The target was the daunorubicin/doxorubicin resistance ATP-binding protein DrrA.

Target sequence: MIELQGLAKHYGSIVAVAGLNLQIKSGEIFGLLGPNGAGKTTTVRMLTMLTRPSSGRALINGYDVTRDLGKVKQAIGVVPQQMNLDQELTARENLELHGRLHKMPAKERQERINELLAYVELEERADDLVSKFSGGMKRRLMIARALMHRPRVLFLDEPTVGLDPQTRRKIWDLIRRMNSEGMTVLLTTHYIEEAEMLCHRVGIMDRGQLIALGTPGELKQKVGEVAVESFAGTETGYKLFSCREEALDYARKVTGNVLIRATNLEDVFIELTGRKVSD

Starting minibinder sequence: MKEQIYEMFDEFDGFLAGVFRYLFDEDLEALIKAVEEGDDKIAKGEIKFHLQEMAMHKEFFEEDEELKKLFKELLKVQKEYLEEVFEEVKEARN

Computed backbone of the complex, before any changes:
């Protein structure tokens, strides 16, 4: 569904994206995980025709993002991080506007609006001004808007940033539902739990490079599936092991308190880079 | 004004010029249809959305004062043209 072939972006001497090679299959939820400035947003901007690749190619549903502008526009839905709904229009009117910009016939457009408002659980608020919506309601409406023209691929840039835990889970459930119905999803996140709980595969980006790629489980296997944290006085220790037996053997030798836990994707990032994702 | 807008697009690199032309042509068509159908509120929203869409490309221009100035003028000329089209189509509708 999505193919990156040596995809790169430079701003003068600064390398924002350093030649990515990646295939995302139809029906996959794929996450780009990494710190701010790792190249996640620049990659999505190239895929959504907001900036030109410096070199390489990007294909969406077989269409080149630099040549097939109309075909790419019809194939993609985009949910930006920044709220950009028209706050002077109702929810229905925001969807109406978007359907018209995609040249949907009036009858189809009206039926689709009703369908999508129900889909994102906003049908009771359809004729309310968006200025009165909560952040979670606005995010759900932005998703509905991105779905108006029936795209093949949905791009979400930091889809749950700034949302409370309950609202975040509602957005995750909505993404899972869209995917279970056949949607291909690419999302960016710096939130470890989002990548672990939502994505089928994850690409870890750092400094414009894809430094790891696989399922969350595969990535954890590479660095060790069990972590031992040790606490001796004011010092804390931390070590990864491939199995429980090795972790227990190590823990028996350590003086003081220990915590044995499953490895997470932050542990993977630290092991590969020596830094935290939030750094 | 339409020809002026196309000439201004050509001052940018070929990729951006192509994207800008595509967006302008598509959004102008949608605007005309909305005004012809009497949906004046939606039509005004389409002008705002078009300008927002154009503005999403501004990163290229923050480091080039000449292109930054050109881009600001391009937004202004497009806004004036799209508003003029809105009024002309509305008048012809009546």
């Amino acid at each position: 569904m999505i193919e990156l072939q040596g995809l790169a972006k430079h701003y003068g001497s600064i390398v924002a994206v350093a030649g990515l090679n990646l295939q995302i299959k139809s029906g996959e939820i794929f996450g780009l995980l990494g710190p701010n400035g790792a190249g996640k947003t620049t990659t999505v901007r190239m895929l959504t025709m907001l900036t030109r690749p410096s070199s390489g190619r990007a294909l969406i549903n077989g269409y080149d993002v630099t040549r097939d502008l109309g075909k790419v526009k019809q194939a993609i839905g985009v949910v930006p991080q920044q709220m950009n709904l028209d706050q002077e229009l109702t929810a229905r009117e925001n969807l109406e506007l978007h359907g018209r910009l995609h040249k949907m016939p009036a009858k189809e457009r009206q039926e689709r609006i009703n369908e999508l408002l129900a889909y994102v659980e906003l049908e009771e608020r359809a004729d309310d001004l968006v200025s009165k919506f909560s952040g979670g309601m606005k995010r759900r409406l932005m998703i509905a808007r991105a779905l108006m023209h029936r795209p093949r691929v949905l791009f979400l840039d930091e889809p749950t940033v700034g949302l409370d835990p309950q609202t975040r889970r509602k957005i995750w459930d909505l993404i899972r539902r869209m995917n279970s119905e056949g949607m291909t999803v690419l999302l960016t996140t710096h939130y470890i739990e989002e990548a672990e709980m939502l994505c089928h595969r994850v690409g870890i980006m750092d400094r414009g490079q894809l430094i790891a790629l696989g399922t969350p489980g595969e990535l954890k296997q590479k660095v060790g599936e069990v972590a031992v944290e040790s606490f001796a006085g004011t010092e804390t220790g931390y070590k990864l092991f491939s199995c429980r037996e090795e972790a227990l053997d190590y823990a028996r030798k350590v003086t003081g308190n220990v915590l044995i836990r499953a490895t997470n994707l932050e542990d993977v990032f630290i092991e590969l880079t020596g830094r935290k994702v939030s750094d | 004004m339409k020809e002026q807008i196309y000439e201004m697009f050509d001052e940018f690199d070929g990729f951006l010029a192509g994207v800008f032309r595509y967006l302008f042509d598509e959004d102008l068509e949608a605007l005309i249809k909305a005004v012809e159908e009497g949906d004046d509120k939606i039509a005004k929203g389409e002008i705002k959305f078009h300008l927002q869409e154009m503005a999403m490309h501004k990163e290229f221009f923050e480091e080039d004062e000449e292109l930054k100035k050109l881009f600001k003028e391009l937004l202004k000329v497009q806004k004036e043209y799209l508003e003029e089209v809105f009024e002309e189509v509305k008048e012809a509708r009546n």

All structures and outcomes described here were computed, and none was confirmed by experiment.

The first mutant combined A30L and K33R in binder helix 2, where Ala30 rested on target Leu101 and Lys33 grazed target Arg100. It was predicted to bind less readily than the starting design, which remained the parent, the best design so far. Leu30 reached both target residues, whereas Arg33 held no steady contact and binder Glu46 lost target Leu101. The added bulk may have disturbed neighboring packing.

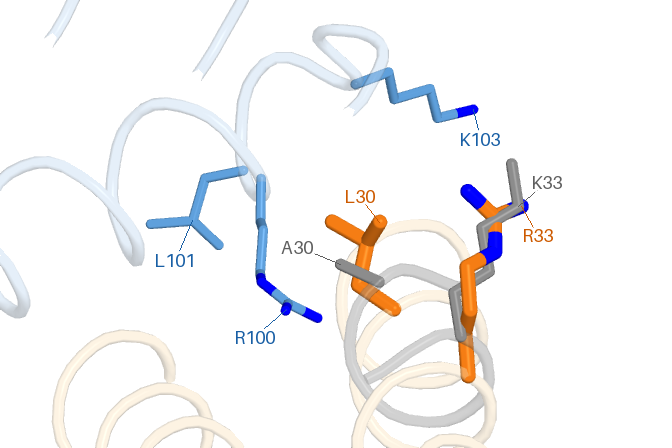
A30L and K33R beside target Arg100, Leu101 and Lys103, with old side chains gray, new ones orange and target residues blue. The close-ups each come from a single predicted structure, whose polar contacts are dashed; the description keeps to bonds found in a majority of the models.

F15N and E59D replaced Phe15, which lay against target Thr51, Arg52 and Thr66, and Glu59, which hydrogen-bonded to target Tyr11 and paired with target Arg45. Checked in silico, the pair looked like a large downgrade and was dropped. The binder could not be placed reliably, so contacts offered no explanation.

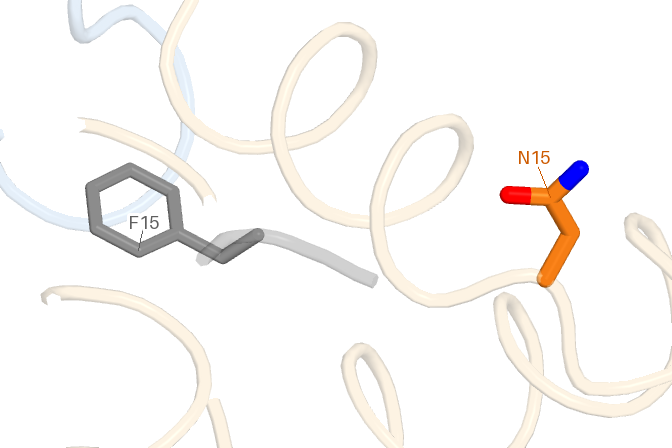
F15N, with the old binder laid onto the new pose and no target residue close enough to draw.

F15H altered the same phenylalanine, while K41R replaced a helix 3 lysine that touched target Leu89 and formed a salt bridge with target Glu93. According to the structural model, predicted binding was essentially unaffected, and the parent stayed. His15 retained target Arg52 and Thr66; Arg41 kept both partners and hydrogen-bonded to the backbone of target Glu88. Conserving a flat ring and a positive charge probably sufficed.

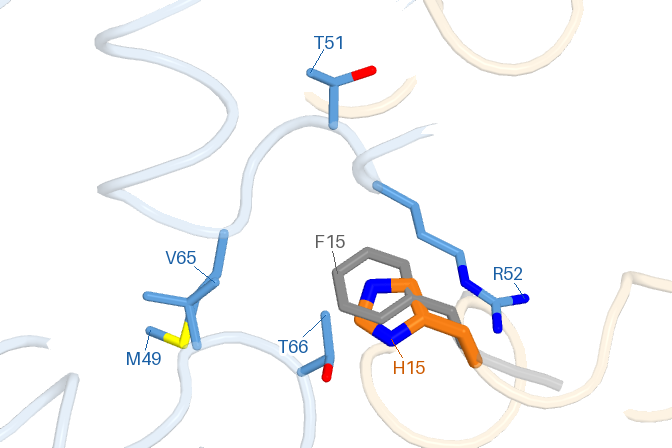
F15H among target Met49, Thr51, Arg52, Val65 and Thr66.

D13Q changed a loop aspartate paired with target Arg52, and M56Q a helix 3 methionine that contacted target Leu50 and made a backbone hydrogen bond with target Arg45. With these changes, recognition of the target was expected to deteriorate, and neither was kept. Gln56 preserved both contacts, but Gln13 made none consistently, suggesting that the lost salt bridge mattered.

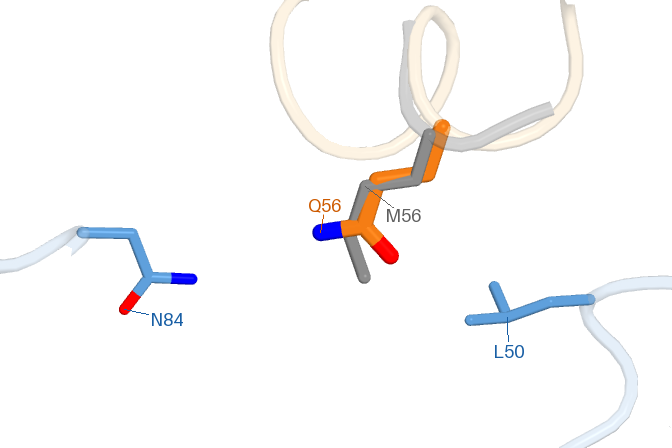
M56Q beside target Leu50 and Asn84.

D13V replaced that same aspartate, and Q52K a helix 3 glutamine that only brushed target Asn84. In simulations of the complex, this mutant was predicted to bind far less favorably than the parent and was discarded. No dependable pose emerged. Removing an acid and adding a base might have been unfavorable near the target's arginines, but no contacts could confirm this.

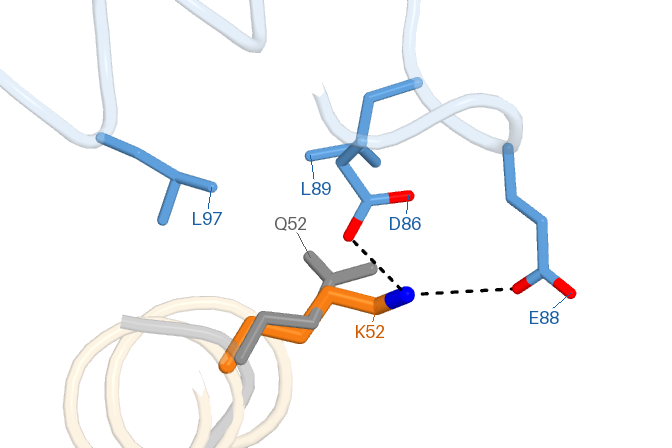
Q52K, with the old binder laid onto the new pose, near target Asp86, Glu88, Leu89 and Leu97.

E46M and F49W changed two helix 3 residues that both lay on target Leu97 and Leu101. So modified, the binder was predicted to engage the target far more readily, and it became the parent. Met46 contacted target Leu97 and Arg100, Trp49 covered both leucines and reached target Arg145, and binder Glu53 gained a salt bridge with target Lys73. Taking a charge off a hydrophobic patch and extending the adjacent side chain could both have helped.

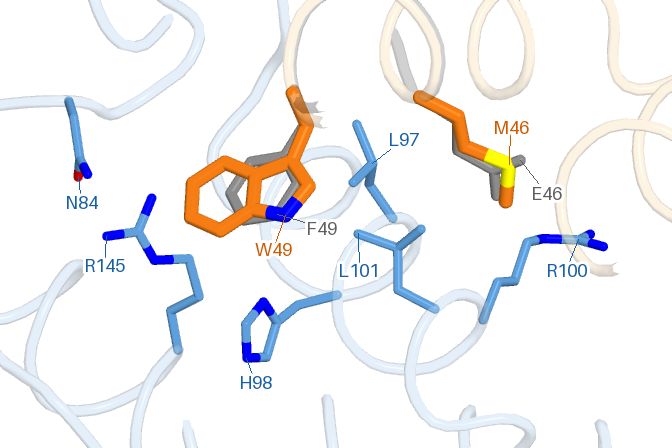
E46M and F49W with target Leu97, Arg100, Leu101 and Arg145.

Y22E replaced a helix 2 tyrosine lying on target Gly70 and Lys73, and W49F returned the tryptophan to phenylalanine. The model predicted decreased binding, so the parent was retained. Glu22 only skimmed target Leu69 and Gly70, and Phe49 fell short of target Arg145. Binder Glu53 lost target Lys73, to which binder Glu26 switched from target Lys103. Reduced packing at either changed site could have been responsible.

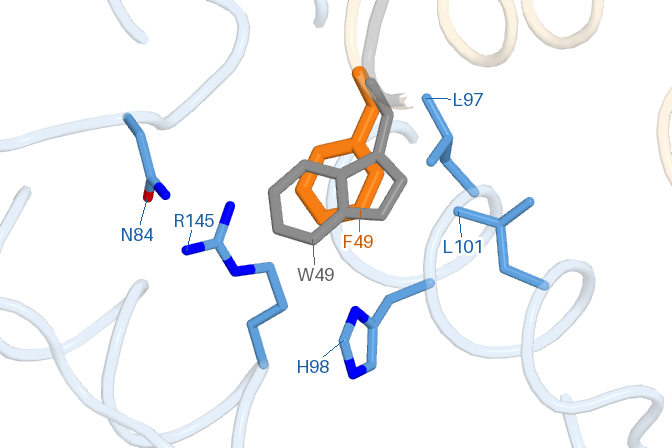
W49F with target Asn84, Leu97, His98, Leu101 and Arg145.

E59P removed the glutamate engaging target Tyr11 and Arg45, while E63D shortened a loop residue that grazed target Tyr11 and Gly12. In silico this looked like an even trade, and the parent stood. Neither new residue held a steady contact, and binder Phe60 left target Thr51, so this edge of the interface apparently contributed little.

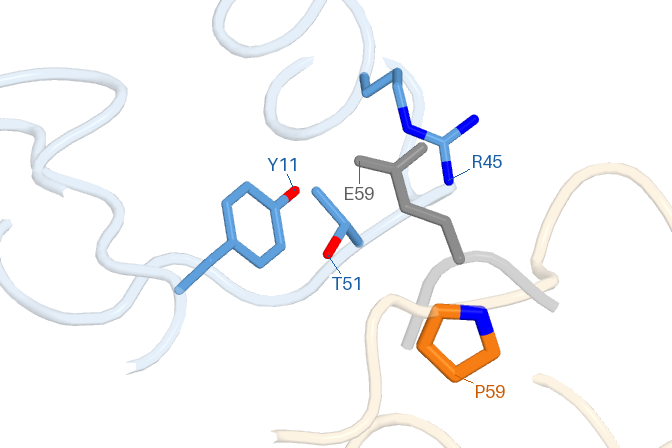
E59P near target Tyr11, Arg45 and Thr51.

A34F enlarged a helix 2 alanine in marginal contact with target Arg100, and E63Q neutralized the same loop glutamate. Recognition was predicted to suffer if these changes were made, and they were set aside. Phe34 settled against target Arg100, while Gln63 had no lasting partner. These contacts did not explain the decline.

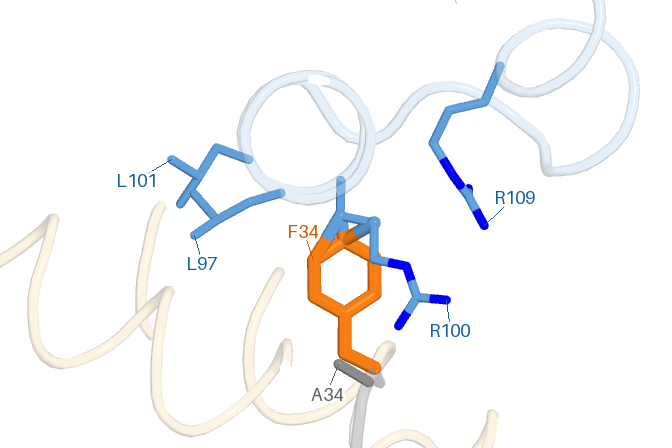
A34F near target Leu97, Arg100, Leu101 and Arg109.

E11K in helix 1 and L16Y in helix 2 changed residues with no steady target contact. In the simulated complex, the mutant was predicted to bind more favorably than the parent, which it replaced. Lys11 still made no steady contact, but Tyr16 lay against target Thr51 and Arg52, hydrogen-bonding to the former and to the backbone of the latter. Although binder Phe60 lost target Thr51, a ring bearing a hydroxyl plausibly suited this polar loop; the tyrosine was not tested alone.

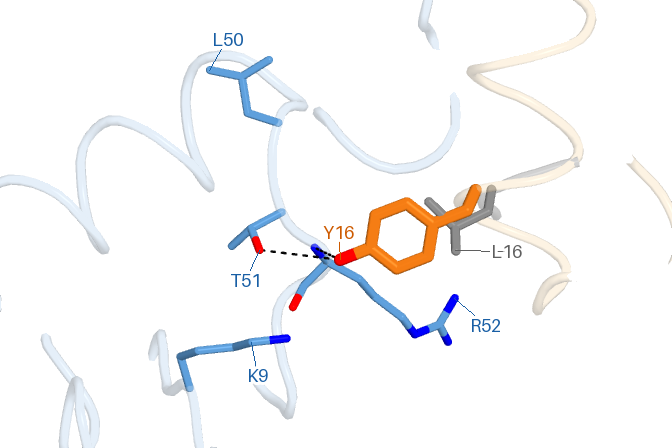
L16Y beside target Lys9, Leu50, Thr51 and Arg52.

M46L and M56E replaced two methionines, the first now touching target Leu97, Arg100 and Leu101, the second target Leu50 and Arg45. The resulting binder was predicted to bind much as before and was not adopted. Leu46 kept both leucines, and Glu56 exchanged packing on target Leu50 for a salt bridge with target Arg45. That gain may have offset the lost packing and the approach of binder Asp39 to the like-charged target Glu96.

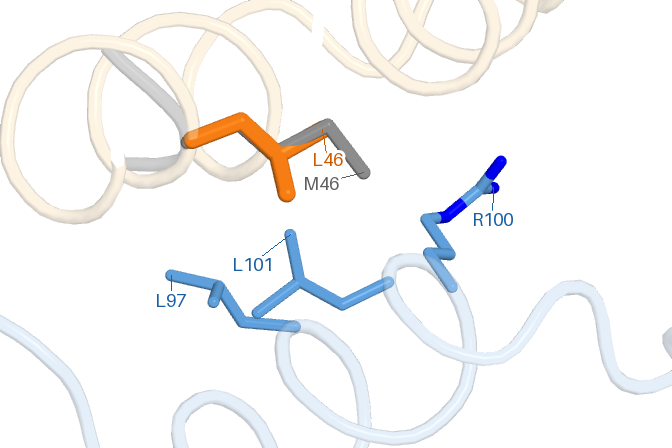
M46L against target Leu97, Arg100 and Leu101.

K48R changed a helix 3 lysine paired with target Asp86, and W49R the tryptophan spanning target Leu97, Leu101 and Arg145. On computational checking, the mutant looked about equal to the parent, which stayed. Arg48 bridged target Asp86 and Glu88. Arg49 touched target Leu101 and hydrogen-bonded to target His98, but approached the positive target Arg145, and binder Glu53 lost its salt bridge. The new polar contacts perhaps balanced these costs.

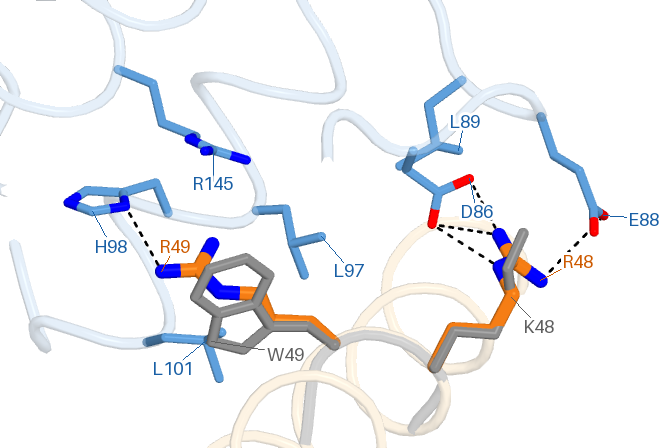
K48R and W49R with target Asp86, Glu88, His98, Leu101 and Arg145.

F15Q removed the ring now contacting target Met49, Thr51, Arg52 and Thr66, and M46L again replaced the methionine on the target's leucine patch. According to the model, binding was expected to decrease, and the mutant was dropped. Gln15 retained only target Arg52, while Leu46 kept both leucines. Because M46L had been tolerated alongside M56E, loss of the ring was the likelier cause.

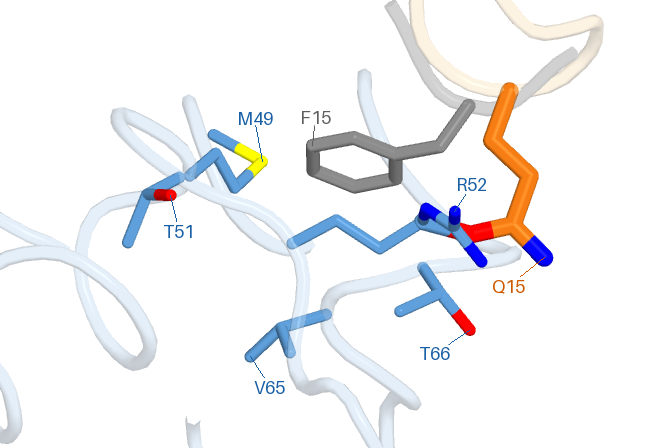
F15Q among target Met49, Thr51, Arg52, Val65 and Thr66.

Y22M replaced the tyrosine on target Gly70 and Lys73, and E37Q a helix 2 glutamate paired with target Arg100. With both made, recognition was expected to continue largely unaltered, and the parent was kept. Met22 lay on target Leu69 and Lys73, and Gln37 hydrogen-bonded to target Arg100, so each seemed to fill its predecessor's role.

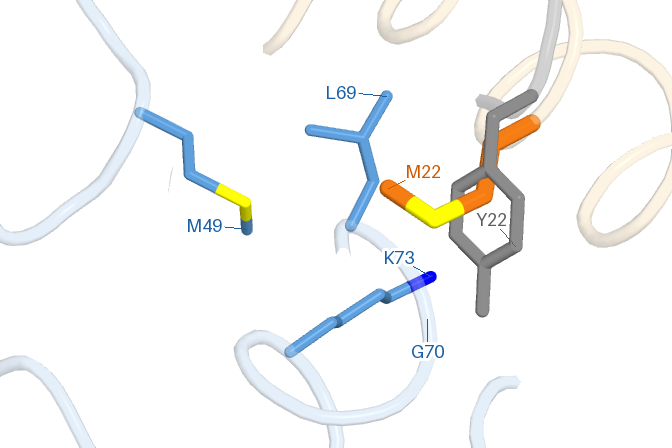
Y22M near target Met49, Leu69, Gly70 and Lys73.

E26R reversed the charge of a helix 2 residue holding target Lys103 through a salt bridge and a backbone hydrogen bond, and A30G trimmed the alanine on target Leu101. In simulations, the mutant was predicted to bind about as favorably as the parent and did not replace it. Arg26 kept the backbone bond and leaned on target Leu101, possibly making up for Gly30, which merely brushed target Lys103.

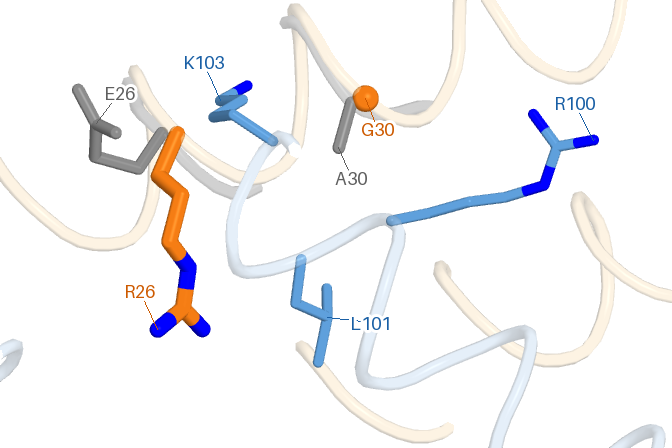
E26R and A30G beside target Arg100, Leu101 and Lys103.

K2E changed a helix 1 lysine without steady target contact, and H57F a helix 3 histidine that touched target Leu50 and hydrogen-bonded to the backbone of target Met49. This binder was predicted to bind less readily and was not retained. Glu2 found no partner. Phe57 kept target Leu50 but could not form the hydrogen bond, and binder Met56 lost its backbone bond with target Arg45. Those polar losses were a plausible cause.

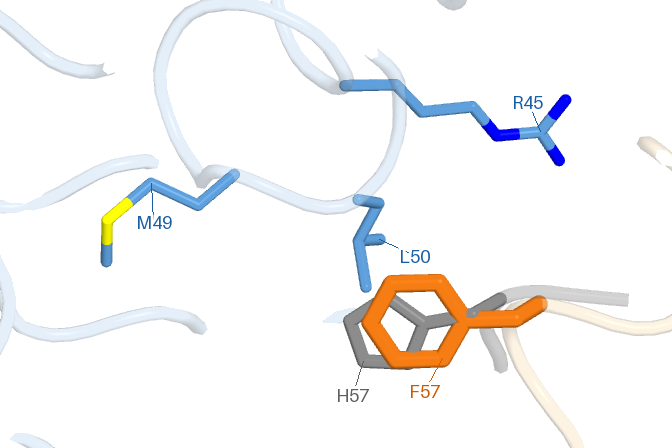
H57F beside target Arg45, Met49 and Leu50.

The best design overall carried E11K, L16Y, E46M and F49W. It had a confidently modelled interface and was predicted to bind far better than the starting design.

Final sequence: MKEQIYEMFDKFDGFYAGVFRYLFDEDLEALIKAVEEGDDKIAKGMIKWHLQEMAMHKEFFEEDEELKKLFKELLKVQKEYLEEVFEEVKEARN

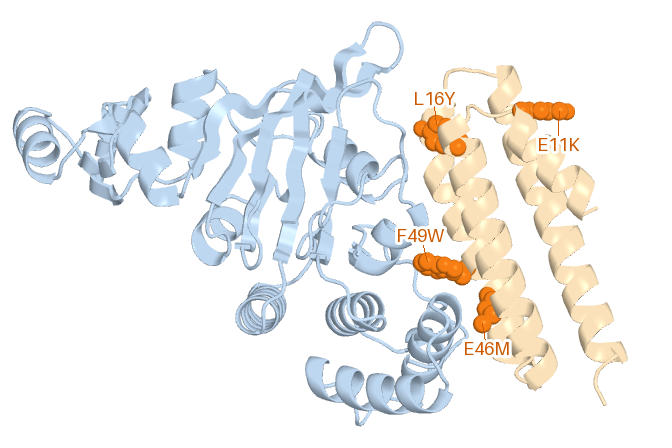
The final complex, with the target pale blue, the binder pale orange and side chains that differ from the start as orange spheres.

Taken together, the predictions favored large, uncharged side chains at binder positions 46 and 49 over target Leu97 and Leu101. Methionine with tryptophan was the pairing retained, although Leu46 and Arg49 were each tolerated alongside another change. At the target loop bearing Thr51 and Arg52, the predictions favored a ring at binder position 15, tyrosine at 16 and aspartate at 13. They also favored tyrosine or methionine at binder position 22 against target Lys73, and a hydrogen-bonding histidine at 57. The salt bridges from binder positions 26, 37 and 59 appeared replaceable. Since every change came in a pair, the features to avoid were likewise inferred: loss of the acid at binder position 13, an amide at 15, an acid at 22, added bulk at 30 or 34, and a nonpolar ring at 57.